How can a small protein grip a surface where greasy side chains lie among charges and exposed backbone? Covering nonpolar atoms is generally favorable, but each polar group that loses its water needs a new partner. That is the problem posed by this site on 8-oxo-dGTP diphosphatase from Planctomycetota.

Target sequence: MSKSVRRKPSHGAVAVLVEDEKFLVIRRSRLVRAPNMLCFAGGTIEIGEQPEETIVRELKEELSLDATAVRHVFQNRTSWGTLLEWVLVERHENSQPIANPAEVSEWMWLTASELLDRHDLLPSVPDFFWAWATGQLEMPERAGTPESKWKFIKPNGRLVN

Starting minibinder, 83 residues: SEEVEEMVEKIKEFLEDGIEYFKEEGSPYMTYRIKQEENFFEVIVEVEREDDDDEDDEEELLEQLEIFLFNLGYLVNRVLALL

Backbone model:
């Protein structure tokens, strides 16, 4: 039985920020792993942090964005072993994103349809919409309703059970 | 149909961009071919690696390859849904 040596599995948090049915999406800088891919903001959970604390810290670091963690909504594991904690957030009223170019090259507000039409996605992105459409997580009314066609997205990651 | 052909062209562009990216990184080298019929769509990617890569560089390239292949599969599934 042969096994390849893989990087140590990590534990990350992912921010879901939605306003008027549009999601905040970032493009990863060229300087980080998985460069140039579109994803949600987030980062590694540090020792002693709860996912909600991680997300507030990471939004500030990556986007100079002041936000409040509302609730944890979903957990899954990426195909390369990272455990992801998905946290619903709300932006503080006058805070606007400003990209930290060391980590983020751009940010944008996209509807789910606009985002899912991209082909430069970190795989966790379609996983989120699959999970929403199949009832694995609930979103507030401002997110809209999931489309039934998203149930046919083939998940890349796995549920944690 | 015209939707299918647009998506097939997107897949070709995606493959060519990815092949060029990995060629510039020095590994892996890839070629592709597409077989398309009225009710059939197949993308074959042949991948060739060089030995003796730096361990850190190899791990990052493998992650990029996994993401590339994920996005390719995502695009192929969209073509299949249009057939």
């Amino acid at each position: 039985m042969s096994k390849s040596v893989r990087r140590k599995p990590s534990h990350g948090a992912v921010a879901v920020l939605v306003e008027d049915e549009k999601f905040l999406v970032i493009r990863r800088s060229r300087l980080v792993r998985a460069p140039n891919m579109l994803c949600f903001a987030g980062g590694t959970i540090e020792i002693g942090e709860q996912p909600e604390e991680t997300i507030v810290r990471e939004l500030k670091e990556e986007l100079s964005l002041d936000a409040t963690a509302v609730r944890h909504v979903f957990q899954n594991r990426t195909s390369w072993g990272t455990l992801l904690e998905w946290v619903l957030v709300e932006r503080h009223e006058n805070s606007q994103p400003i990209a930290n170019p060391a980590e983020v090259s751009e940010w944008m507000w996209l509807t789910a349809s606009e985002l899912l039409d991209r082909h430069d996605l970190l795989p966790s992105v379609p996983d989120f919409f699959w999970a929403w459409a199949t009832g694995q997580l609930e979103m507030p009314e401002r997110a809209g309703t999931p489309e039934s066609k998203w149930k046919f997205i083939k998940p890349n990651g796995r549920l944690v059970n | 149909s015209e939707e299918v052909e647009e998506m097939v062209e997107k897949i070709k562009e995606f493959l060519e961009d990815g092949i060029e990216y990995f060629k510039e990184e020095g590994s892996p080298y890839m070629t592709y071919r597409i077989k398309q019929e009225e009710n059939f769509f197949e993308v074959i990617v042949e991948v060739e690696r060089e030995d003796d890569d730096d361990e850190d560089d190899e791990e990052e390239l493998l992650e990029q390859l996994e993401i590339f292949l994920f996005n390719l599969g995502y695009l192929v599934n969209r073509v299949l849904a249009l057939l």

The structures here are computed rather than measured, so every effect on binding is a prediction too. Each round edits the binder and compares the variant with the incumbent, the best design so far.

Round 1. What does Glu66→Ile, in the binder's second helix, do?

Prediction: The variant scores below the incumbent. Glu66 only grazes the target's Trp80. A hydrophobic side chain might seem a natural partner for that ring, but the variant cannot be placed reliably on the target.

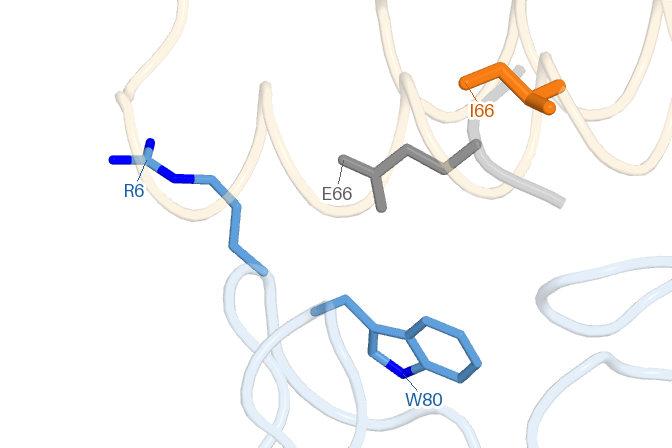
Glu66→Ile near target Arg6 and Trp80, with the old side chain gray, the new one orange and target residues blue. Here and below, any dashes link polar atoms that lie close in one sampled model; the text follows the consensus of the predictions, so the two can differ.

Round 2. How does Glu66→Leu compare?

Prediction: It too scores below the incumbent, with an uncertain pose. Leucine suits helices better than isoleucine does, so poor helix formation is unlikely to explain both results.

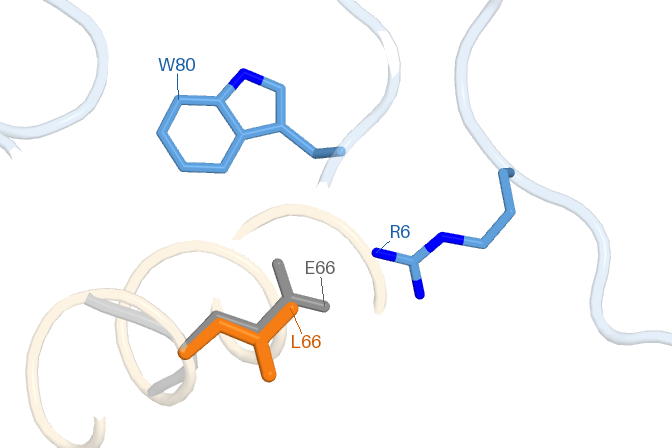
Glu66→Leu, overlaid on the earlier pose, near target Arg6 and Trp80.

Round 3. What about Glu66→Asp, which keeps the charge?

Prediction: Aspartate scores below glutamate, and no dependable pose emerges. Together, these variants suggest that the position needs both glutamate's acidic group and its reach.

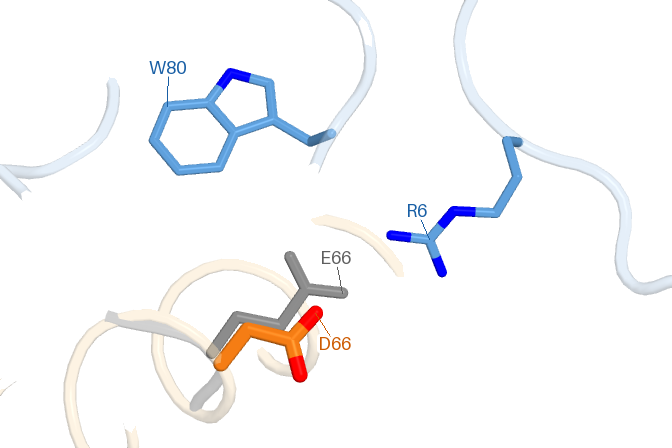
Glu66→Asp, overlaid on the earlier pose, beside target Arg6 and Trp80.

Round 4. What follows from Glu59→Asp + Phe70→Lys + Asn71→Leu, all in the second helix?

Prediction: The combination scores below the incumbent. On the target, Glu59 touches Arg7, Phe70 covers Pro123, Pro126 and Asn156, and Asn71 meets His119 and hydrogen-bonds to the Leu121 backbone. Losing the ring or the amide could be costly, but the variant's placement is unsettled and no edit can be singled out.

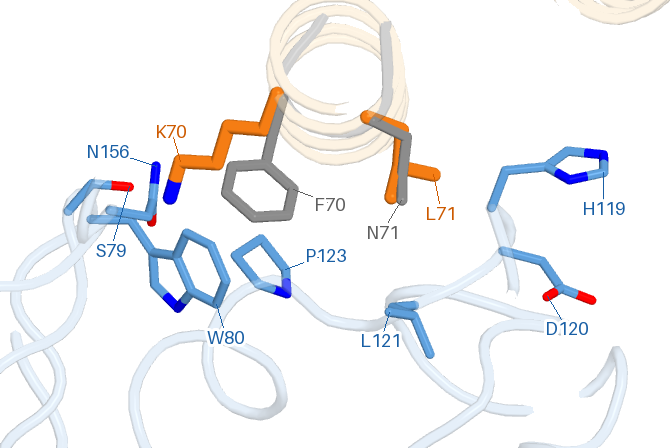
Asn71→Leu and Phe70→Lys, overlaid on the earlier pose, with target His119, Leu121, Pro123 and Asn156.

Round 5. How does Arg78→Ile, late in the same helix, fare?

Prediction: It scores below the incumbent. Arg78 hydrogen-bonds to the backbone of target Asp117. Isoleucine's side chain cannot, which may be why the variant lacks a convincing pose.

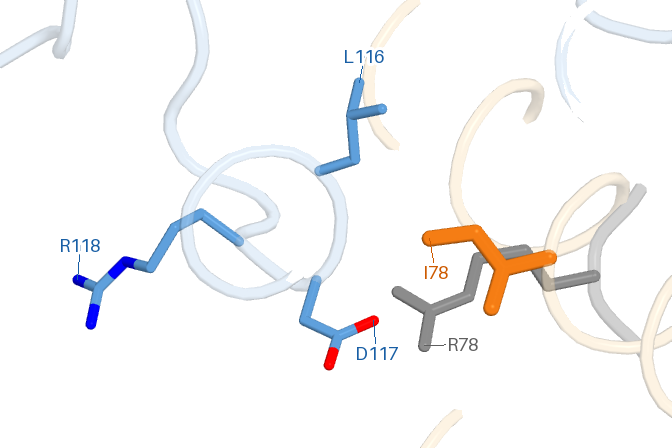
Arg78→Ile, overlaid on the earlier pose, with target Leu116, Asp117 and Arg118.

Round 6. Where does Ile44→Leu + Phe68→Lys + Phe70→Asp land?

Prediction: This set scores below the starting design, which remains the incumbent. Neither Ile44, in the second strand, nor Phe68 touches the target steadily. Putting a charge in place of Phe70, against the target's prolines, is a plausible cause, though without a reliable pose, harm to the binder's fold is also possible.

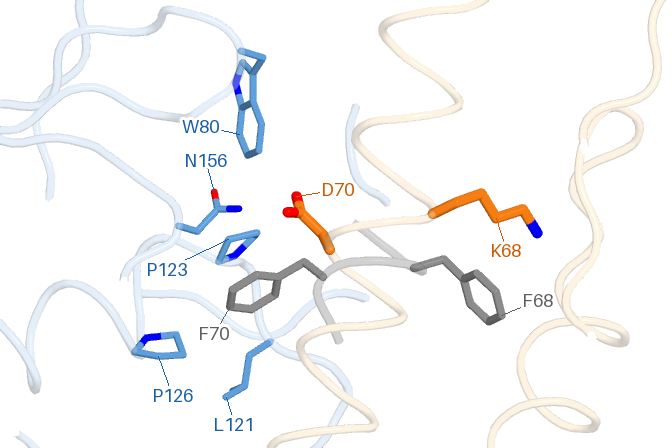
Phe70→Asp and Phe68→Lys, overlaid on the earlier pose, with target Pro123, Pro126 and Asn156.

Round 7. What does Tyr74→Arg, in the second helix, do?

Prediction: It scores far above the incumbent and takes its place. Tyrosine lies against target Leu116, Leu121 and Pro126 and hydrogen-bonds to the Leu116 backbone. Arginine gives up that packing and bonds to the backbones of target Leu116 and Arg118. Elsewhere, binder Glu66 gains a hydrogen bond to target Trp80, while binder Arg78 gains one to the Leu116 backbone and settles against target Asp117. A flexible chain may let the helix seat better than a rigid ring does.

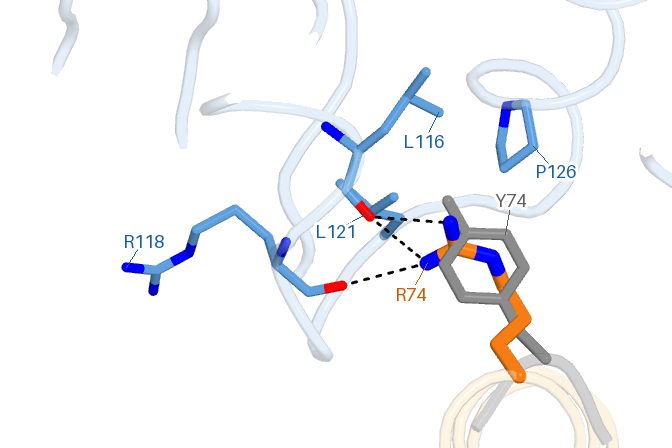
Tyr74→Arg among target Leu116, Arg118, Leu121 and Pro126.

Round 8. With Arg74 in place, what comes of Glu55→Asp + Glu66→Lys + Leu75→Arg?

Prediction: The variant scores far below the incumbent and has no trustworthy pose. Glu55 merely brushes target Ser4, whereas Glu66 bonds to target Trp80 and Leu75 rests on target His119. Charge reversal at position 66 is a reasonable suspect, but these edits are not separated.

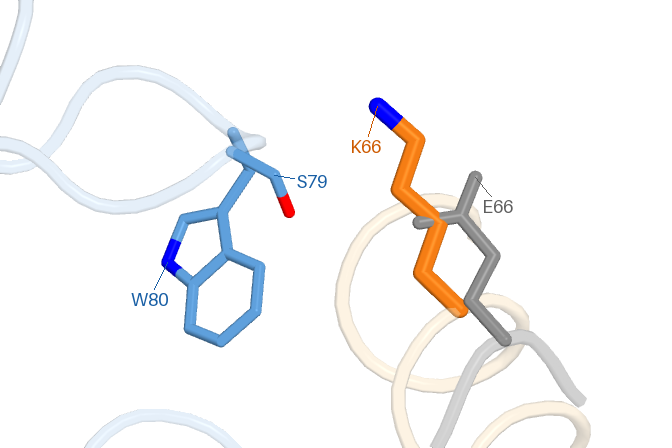
Glu66→Lys beside target Ser79 and Trp80.

Round 9. How does Glu59→Asp + Asn71→Arg + Arg78→Asn compare?

Prediction: It scores far below the incumbent. All three original residues hydrogen-bond to target backbone: Glu59 at Arg7, Asn71 at Leu121, and Arg78 at Leu116 and Asp117. The replacements are polar but differ in length, so they may miss those partners. Their placement is too uncertain to tell.

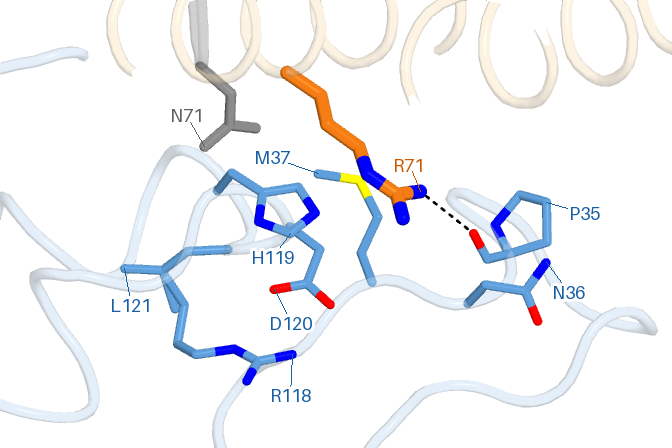
Asn71→Arg near target His119, Asp120 and Leu121.

Round 10. What happens with Glu59→Gln alone?

Prediction: Glutamine scores below glutamate. Glu59 forms a salt bridge with target Arg6 and bonds to the target's Arg7 backbone, while Gln59 only leans on target Arg7 and Trp80. Binder Arg78 also loses the contacts it gained in round 7. Since the two side chains are similar in size, charge probably matters here.

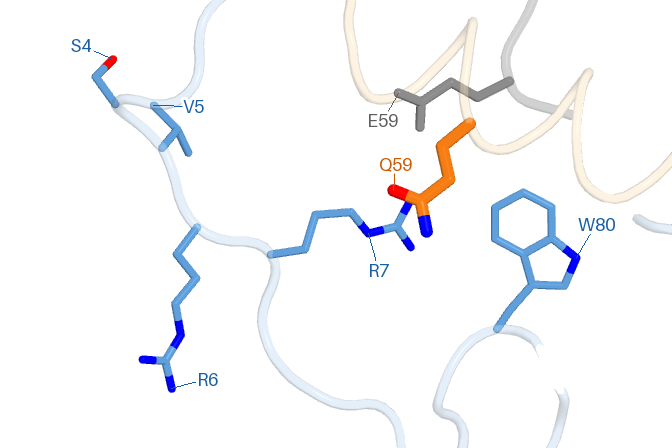
Glu59→Gln with target Arg6, Arg7 and Trp80.

Round 11. What is the effect of Ile67→Leu, midway along the second helix?

Prediction: The variant scores about level with the incumbent, so Ile67 stays. Isoleucine touches target Met37 and Pro123, and leucine adds Ala34 and Leu122. Binder Arg74 gains contact with target Leu121, but binder Arg78 loses its bond to target Leu116. This patch appears to accept either isomer, and extra contacts need not improve predicted binding.

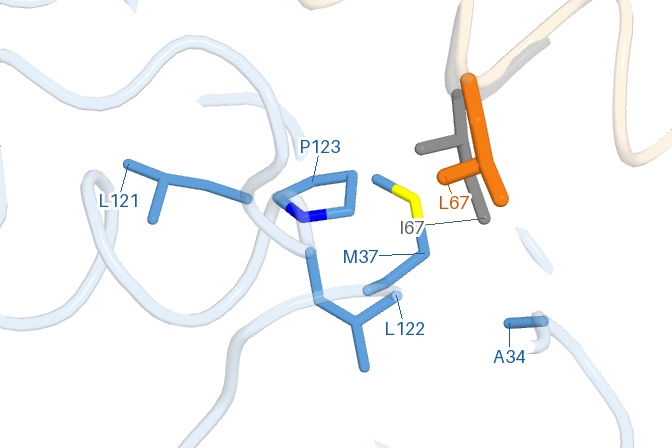
Ile67→Leu among target Ala34, Met37, Leu122 and Pro123.

Round 12. And Leu62→Ile, earlier in that helix?

Prediction: This swap scores below the incumbent. Leu62 skims target Trp80, while Ile62 makes no lasting contact. Binder Arg78 trades its bond to target Leu116 and its packing against target Asp117 for a salt bridge with the latter. These shifts do not clearly explain the result.

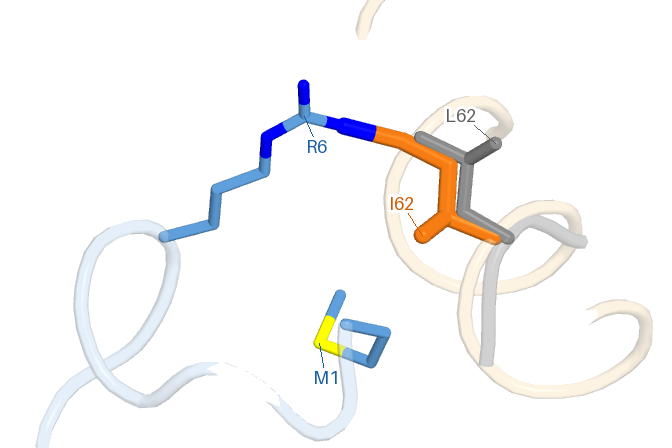
Leu62→Ile near target Met1 and Arg6.

Round 13. What does Arg74→Met do?

Prediction: Methionine scores above arginine and is carried forward. The hydrogen bonds to target Leu116 and Arg118 disappear, replaced by nonpolar contact with target Pro126. Those bonds therefore look dispensable. What methionine and arginine share, and tyrosine lacks, is a slender, flexible chain, which may be the more important feature.

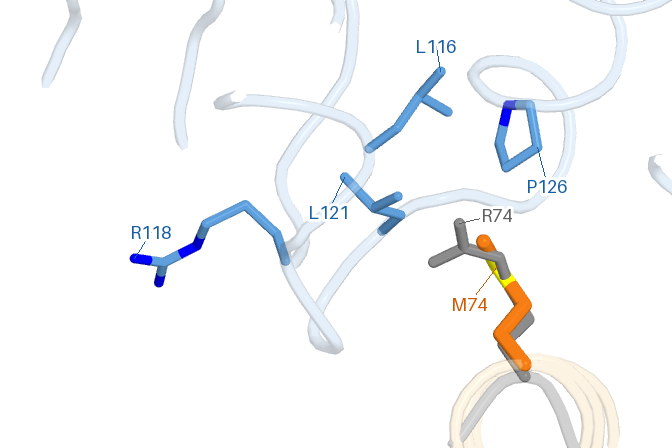
Arg74→Met among target Leu116, Arg118, Leu121 and Pro126.

Round 14. How does Glu60→Gly + Gln64→Glu + Ile67→Val fare?

Prediction: The trio scores far below the incumbent, with no credible pose. Glu60 has no steady partner here, but Gln64 lies against target Pro35, and Ile67 against target Met37 and Pro123. Glycine may loosen the helix, glutamate may be poorly accommodated, or valine may underfill the patch.

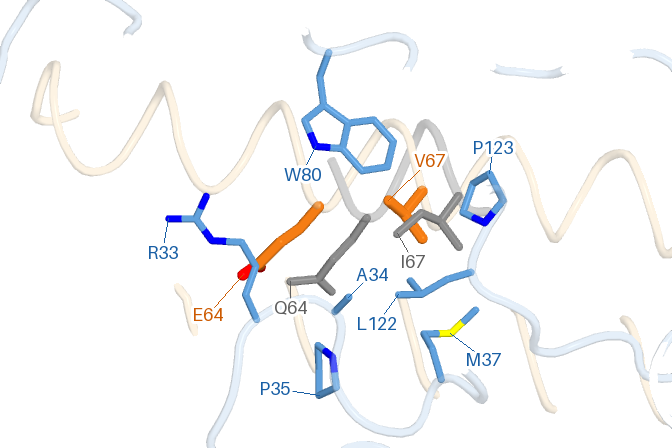
Ile67→Val and Gln64→Glu with target Pro35, Met37 and Pro123.

Round 15. What comes of Arg49→Ile + Met74→Arg + Asn77→Asp?

Prediction: Together they score above the incumbent, and all three are kept. Loop position 49 has no steady target contact before or after. Arg74 restores the backbone bonds to target Leu116 and Arg118 while touching Pro126. Asp77 forms a salt bridge with target Lys154, where asparagine had no regular partner, and binder Leu62 loses contact with target Trp80. The new bridge may contribute, but the gain belongs to the set.

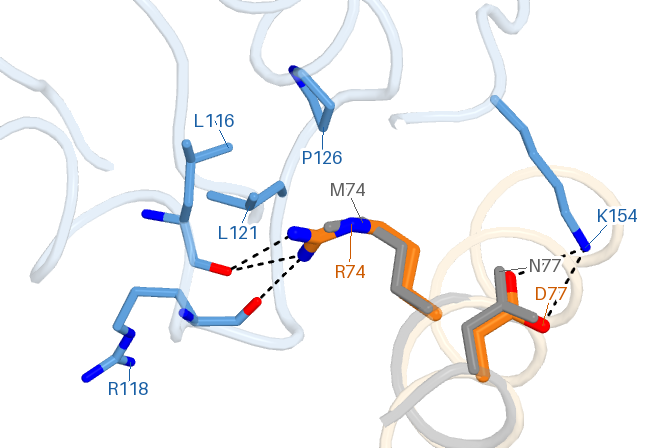
Met74→Arg and Asn77→Asp with target Leu116, Arg118, Pro126 and Lys154.

Round 16. What does Asp77→Lys do?

Prediction: Lysine scores below aspartate. The bridge to target Lys154 disappears, and Lys77 finds no lasting partner. This supports a preference for negative charge over positive here, though repulsion between the lysines could account for part of the difference.

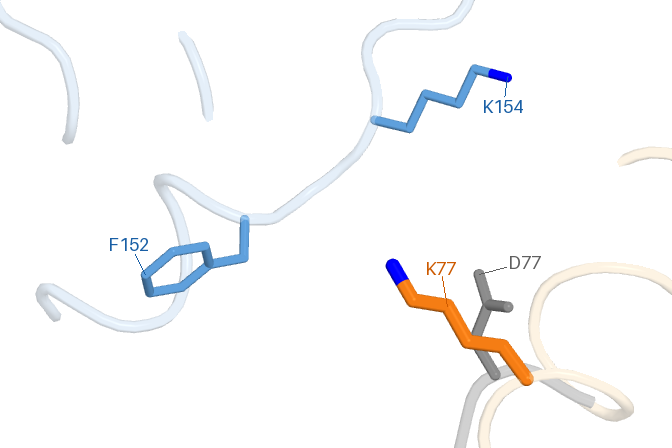
Asp77→Lys near target Phe152 and Lys154.

Round 17. Where does Arg74→Asp land?

Prediction: It scores far below the incumbent and cannot be positioned with confidence. Aspartate's short, acidic side chain cannot donate arginine's hydrogen bonds to the target backbone, and probably cannot match methionine's contact with target Pro126 either.

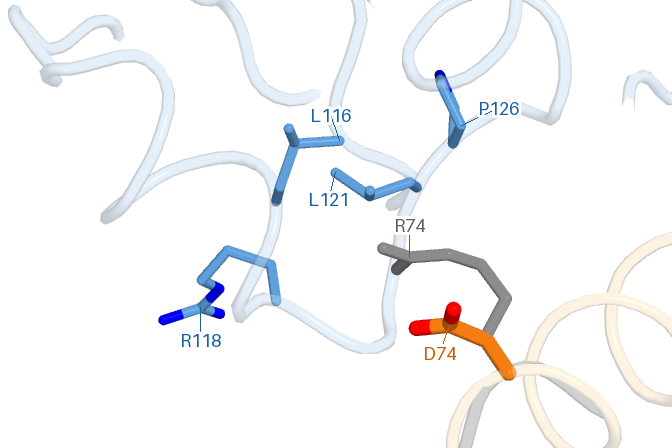
Arg74→Asp, overlaid on the earlier pose, among target Leu116, Arg118, Leu121 and Pro126.

The best design in the series comes from round 15. It differs from the start by Arg49→Ile + Tyr74→Arg + Asn77→Asp, scores far above it, and has a confidently predicted interface.

Final sequence: SEEVEEMVEKIKEFLEDGIEYFKEEGSPYMTYRIKQEENFFEVIVEVEIEDDDDEDDEEELLEQLEIFLFNLGRLVDRVLALL

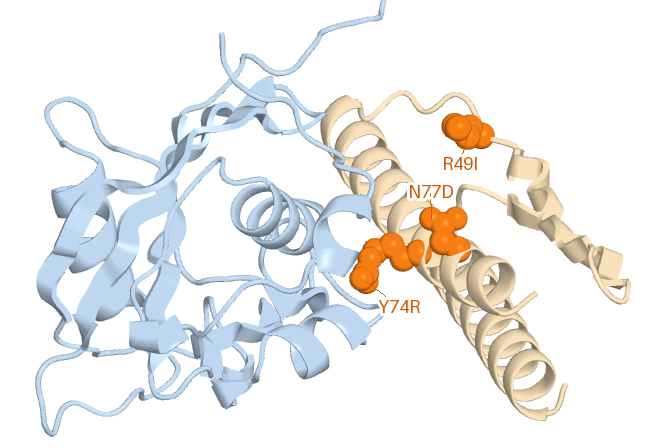
The final complex, with the target pale blue, the binder pale orange and side chains that differ from the start as orange spheres.

For this target, the predictions favor a helix with a nonpolar center and polar flanks. At the center, binder position 67 takes isoleucine or leucine against target Met37 and Pro123. Binder Phe70 covers target Pro123 and Pro126, binder Asn71 bonds to the target's Leu121 backbone, and binder Phe14 and Leu75 meet target His119, although none of these four is tested alone.

At binder position 74, the predictions favor a long, flexible side chain: arginine appears in the best design, but methionine scores above it in the direct comparison. They also favor the binder's Glu59 near target Arg6 and Arg7, its Glu66 near target Ser79 and Trp80, its Asp77 opposite target Lys154, and its Arg78 beside target Asp117.

The binder choices they disfavor are tyrosine or aspartate at 74, a shorter or hydrophobic residue at 66, a neutral amide at 59, lysine at 77, and isoleucine at 62 or 78.